Student: The target is a peptidase C39-like domain-containing protein from Inquilinus limosus.

Target sequence: MKGANMTIYAVDDRFAIEPQADLALCWASTVKAVAGYMGEKVDSQETLANAYKNKTDGNDVRKVLQQEYGIDSNILLDWRKQSESSADDAMIQDLELNLKYHLDKPLLCGLTAANFNRIDNKPYRHATLIIGYDDVTQQVTIADPAQKNDPKLKVASRDLVRGFMYMKKSGLGPQASQRITSDSDNLLLKIYMLVEFDKKATP

Starting binder: MSKLRKLTPDEQEIVELIAKHYPPDDAITGAMVMFEFGFNRDDIRAFMERAGQPPDAFDPEKYEKEAEKKYSW

Tutor: Every structure here is computed, and every outcome reflects a model's rating of the predicted interface rather than a measurement.

Student: What does H21N do in the binder's first helix?

Tutor: It is predicted to be advantageous and enters the working design. Histidine and asparagine both rest against the target's F116, so the smaller amide may simply fit better, though the contacts reveal no clear cause.

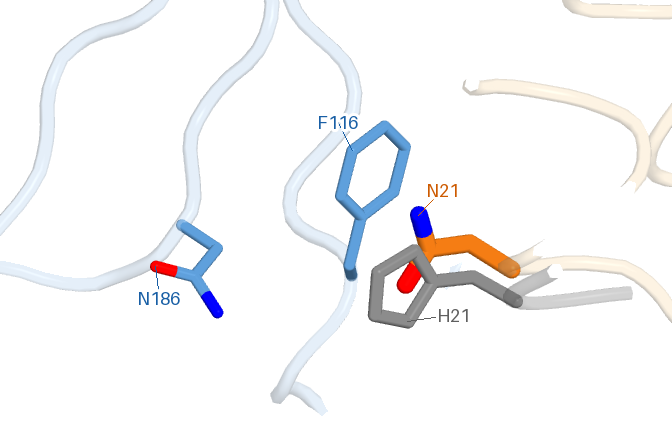
H21N beside the target's F116 and N186, with the old side chain gray, the new one orange and target residues blue. In every panel, a dashed line is a polar contact in that particular model; the text goes by what most predictions agree on, which may be fewer bonds.

Student: And G38D, in the loop after helix 2?

Tutor: It is predicted to be severely damaging. The glycine only grazes the target's S83, and with aspartate the model finds no reliable binding arrangement. Perhaps this turn needs glycine's flexibility, or lacks room for a charged side chain.

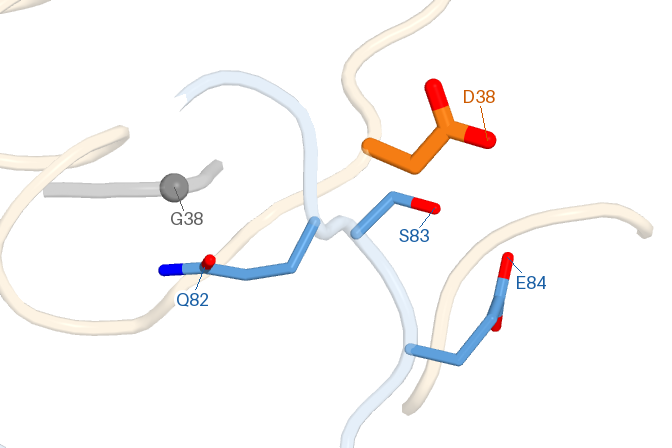
G38D laid onto the earlier pose, near the target's Q82, S83 and E84.

Student: What about D26E, in the loop before helix 2?

Tutor: It is tolerated in the prediction, with no real gain, so D26 stays. Either acid hydrogen-bonds to the target's N121. An added contact between the binder's Y71 and the target's Y124 brings no evident benefit.

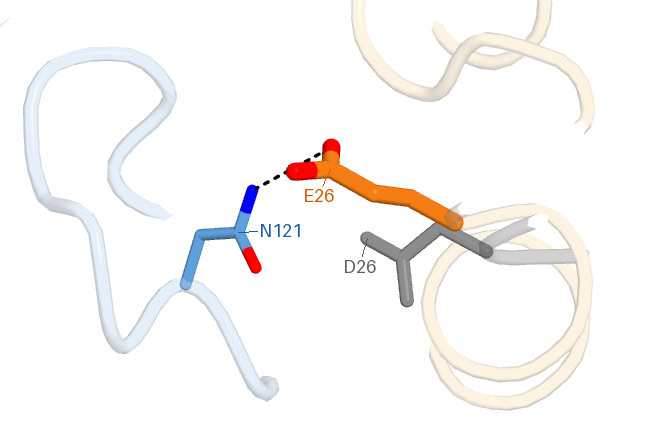
D26E with the target's N121.

Student: How does V33M+Y71Q fare?

Tutor: It comes out far behind in the prediction, with no dependable pose. V33, in helix 2, had nestled against the target's A114 and P123, while Y71, in the tail, lay against the target's R125. Methionine might crowd the valine's site, but this pair cannot separate the two effects.

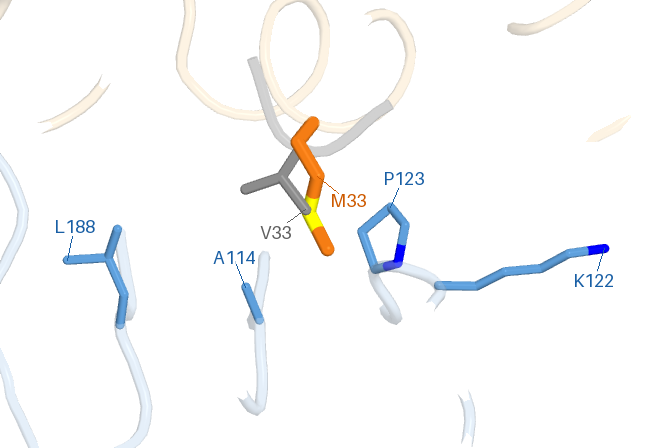
V33M among the target's A114, K122, P123 and L188.

Student: What happens with D26P?

Tutor: The mutant is much less likely to bind, by the model, which cannot place it confidently. Proline cannot make the side-chain hydrogen bond to the target's N121 that both acids make, and its rigid ring may also distort the loop.

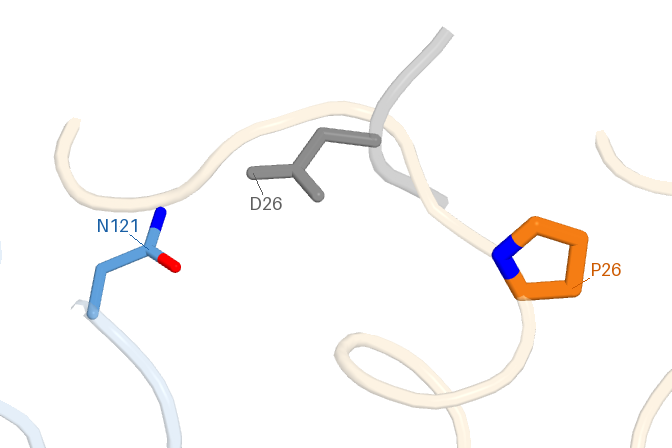
D26P laid onto the earlier pose beside the target's N121.

Student: And D10S+E64R, in helices 1 and 4?

Tutor: The pair is superior by the score, and both mutations join the working design. Serine still touches the target's R162 but gives up aspartate's salt bridge to it. E64 only brushed the target's K81, and arginine finds no lasting partner. These contacts do not explain the gain, and neither mutation can take the credit alone.

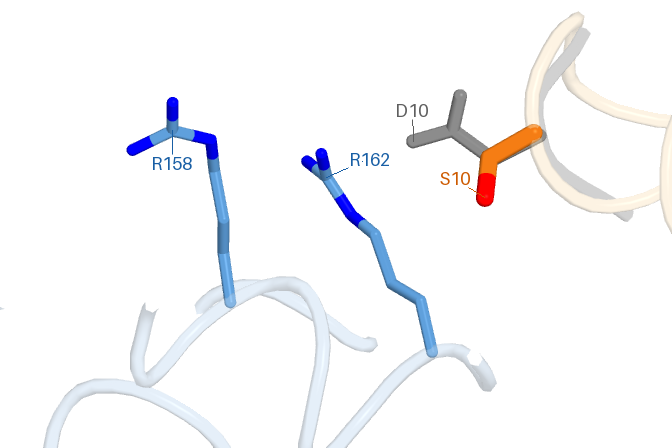
D10S near the target's R158 and R162.

Student: What comes of F37Y+W73N?

Tutor: It is predicted to diminish binding sharply, leaving no credible pose. F37, in helix 2, had sat against the target's T112, L188, L189 and K190. The terminal W73 had touched target residues including D60, R125 and Y192, and hydrogen-bonded to N59's backbone. Burying a hydroxyl or losing the large indole could each be costly.

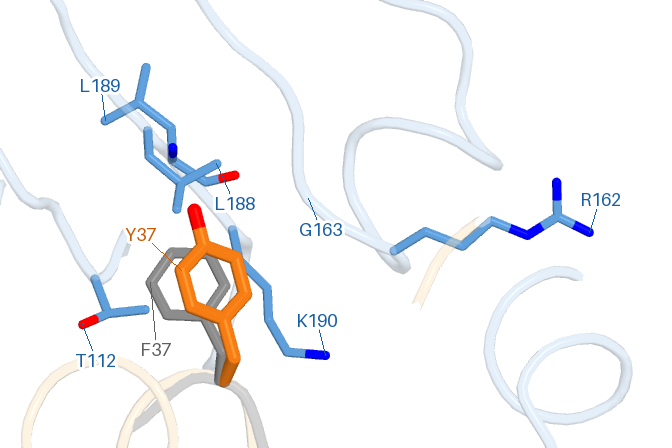
F37Y laid onto the earlier pose among the target's T112, L188, L189 and K190.

Student: What about Y71E by itself?

Tutor: The prediction is about level, so tyrosine stays. Its ring lay against the target's R125, whereas glutamate only skims R125 and N59. Meanwhile the binder's I18 gains contact with the target's L188. The ring seems dispensable, which casts more suspicion on V33M in the earlier pair, without proving anything.

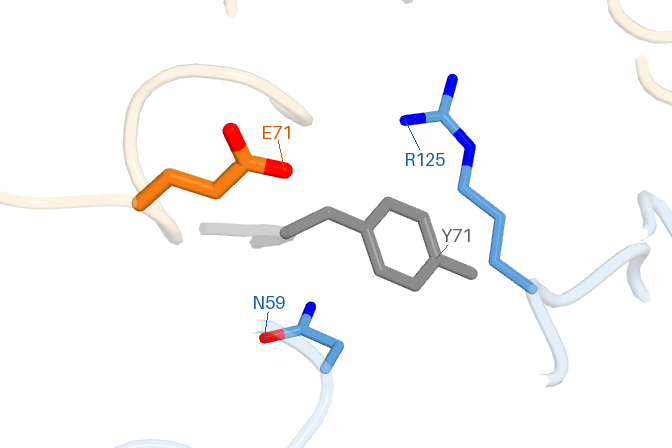
Y71E near the target's N59 and R125, with the old binder laid onto the new pose.

Student: And F35Y, in helix 2?

Tutor: It is predicted to be tolerated, without enough benefit to keep. Neither ring makes lasting contact with the target, which probably explains why the hydroxyl matters so little.

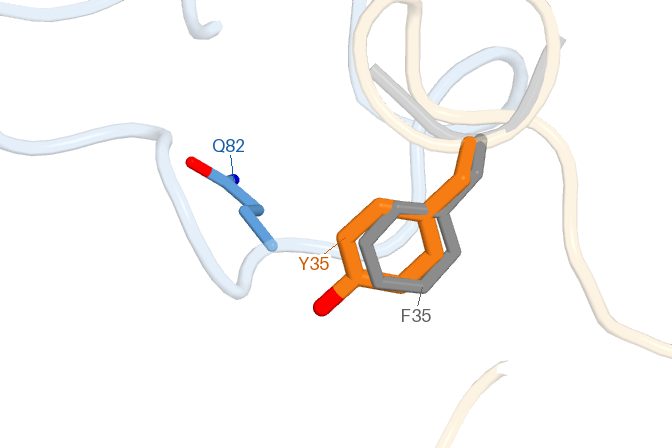
F35Y with the target's Q82.

Student: How about Y63F+Y71F?

Tutor: This mutant is far inferior by the score, and its pose shifts. Y63, in helix 4, loses its faint contact with the target's P123, while F71 touches the target's Y124 as well as R125. Since position 71 accepts glutamate, Y63's hydroxyl may matter, perhaps within the binder's fold, but that mutation is not isolated.

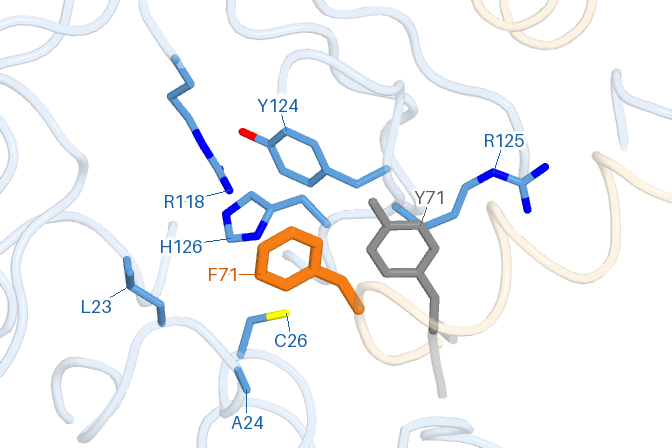
Y71F near the target's Y124, R125 and H126, with the old binder laid onto the new pose.

Student: What does E36D+F39M do?

Tutor: It comes out behind in the prediction. In helix 2, the shorter acid touches the target's T112 and P123 but loses glutamate's salt bridge to R125. In the following loop, M39 just grazes the target's E84, where phenylalanine had no stable contact. The lost bridge is a plausible cause, though F39M may contribute.

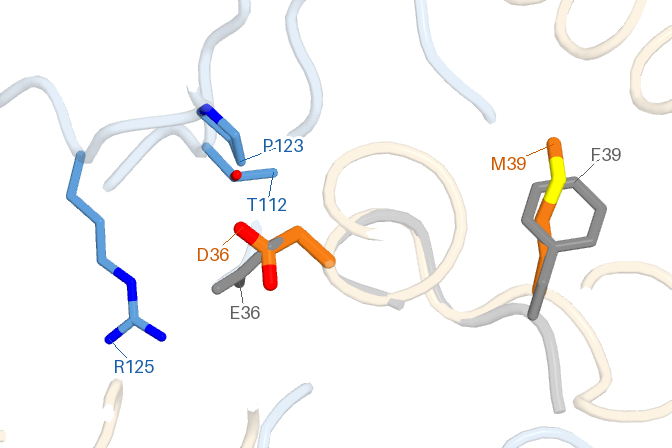
E36D+F39M, with the target's T112, P123 and R125.

Student: And V33A?

Tutor: It is predicted to be damaging. Valine covers the target's A114 and P123, but alanine scarcely reaches P123, probably leaving a hydrophobic gap. The binder's F37 picks up the target's A113 and A114, apparently without compensating, and the binder's N40 loses the target's E84.

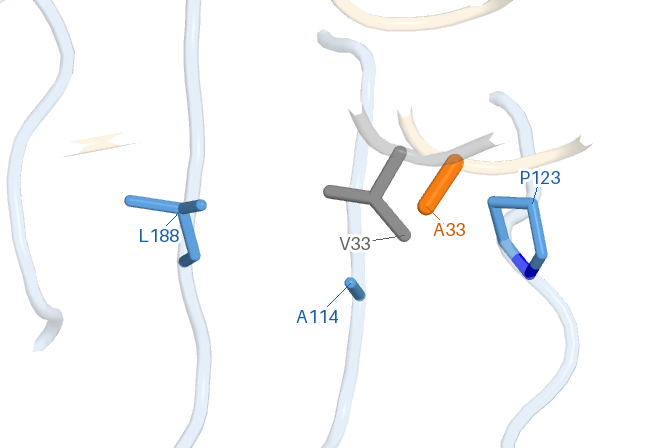
V33A beside the target's A114, P123 and L188.

Student: What about N21W?

Tutor: By the model, that mutant is less likely to bind. Tryptophan keeps the target's F116 and adds N186. Elsewhere, the binder's E36 and F37 gain contacts with the target's T112 and G163, respectively, while N40 loses E84. With asparagine ahead of both histidine and tryptophan, this site seems to prefer a compact side chain.

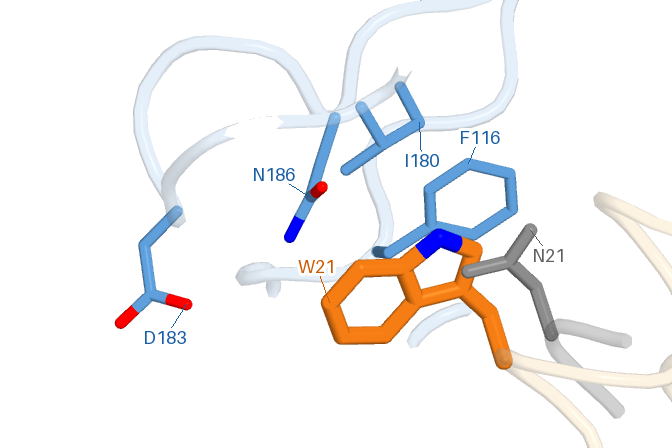
N21W near the target's F116, I180, D183 and N186.

Student: How does L17I fare, in helix 1?

Tutor: It is predicted to boost binding and is carried into the working design. Just before this mutation, leucine touches only the target's M165, whereas isoleucine reaches F116, M165 and L188. The binder's I18 also meets L188. Branching nearer the backbone probably suits this hydrophobic patch.

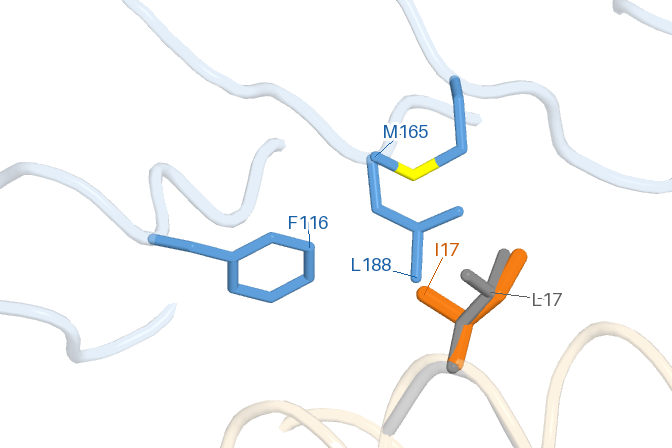
L17I against the target's F116, M165 and L188.

Student: And K70R, in helix 4?

Tutor: The score hardly moves, so lysine remains. It forms a salt bridge with the target's D57, while arginine only brushes T56, D57, K122 and P123. That bridge appears to be optional.

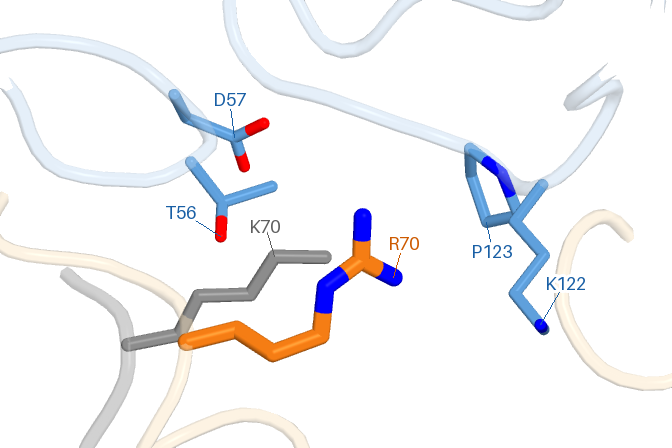
K70R near the target's T56, D57, K122 and P123.

Student: What happens with F37T?

Tutor: It falls far behind in the prediction, and no trustworthy pose emerges. A small, polar threonine presumably cannot fill the space phenylalanine occupies against the target's T112, L188, L189 and K190.

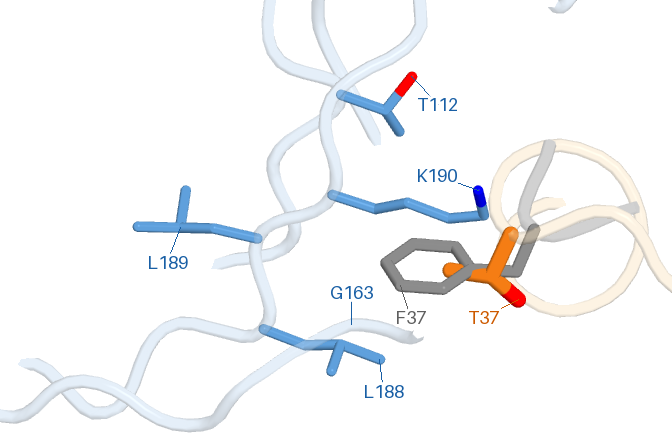
F37T among the target's T112, G163, L188, L189 and K190.

Student: And Y22F+F37M?

Tutor: The pair is predicted to be very damaging. In the loop after helix 1, F22 still touches the target's F116 and N121 but loses tyrosine's hydrogen bond to the N121 backbone. M37 keeps the target's L188 and K190 but lets go of T112 and L189. The binder's I14 and N40 also lose contacts, and its E11 nears the target's like-charged D88. Either mutation could be responsible.

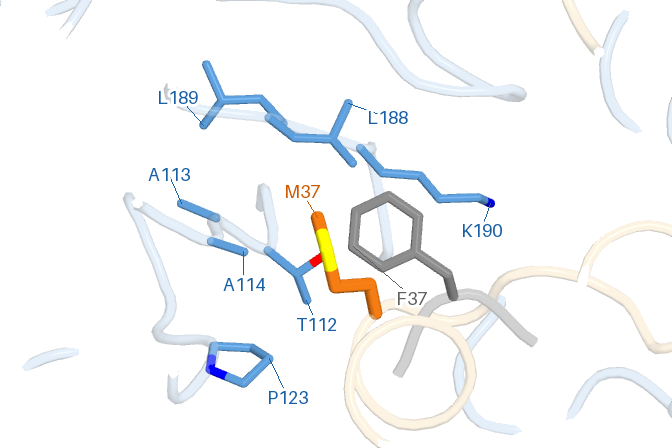
F37M among the target's T112, A114, P123, L188, L189 and K190.

Student: Which design is best overall?

Tutor: The one carrying D10S+L17I+H21N+E64R. It comes out far ahead of the start in the prediction, with a confidently modelled interface.

Final sequence: MSKLRKLTPSEQEIVEIIAKNYPPDDAITGAMVMFEFGFNRDDIRAFMERAGQPPDAFDPEKYRKEAEKKYSW

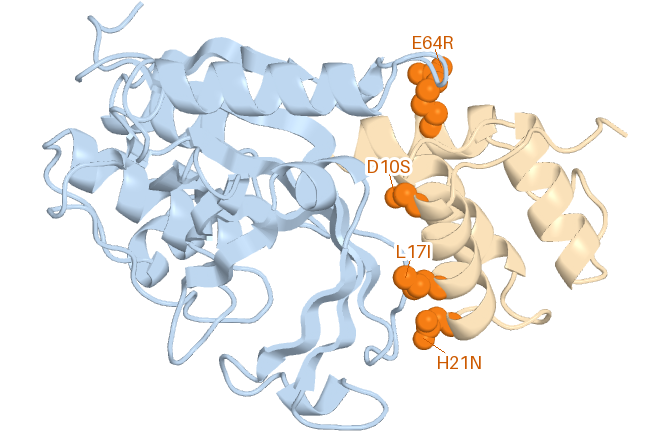
The final complex, with the target pale blue, the binder pale orange and side chains that differ from the start as orange spheres.

Student: So what does this target want from a binder?

Tutor: The predictions favor a close hydrophobic fit. The binder's I14, I17 and I18 gather on the target's L188, with I17 also reaching F116 and M165, and a compact N21 sits beside F116. In helix 2, they favor valine at 33 against the target's A114 and P123, and phenylalanine at 37 against its T112 and L188 through K190.

Around that core, they favor an acid at binder position 26 to hydrogen-bond with the target's N121, and glycine at 38. The binder's Y22 hydroxyl, E36's reach to the target's R125, Y63 and W73 look worth preserving, although each is changed only in a pair. S10 and R64 are likewise supported only together. Binder positions 35, 70 and 71 allow some latitude.

The predictions argue against tryptophan at 21, proline at 26, aspartate at 38, and shrinking the side chains at 33 or 37.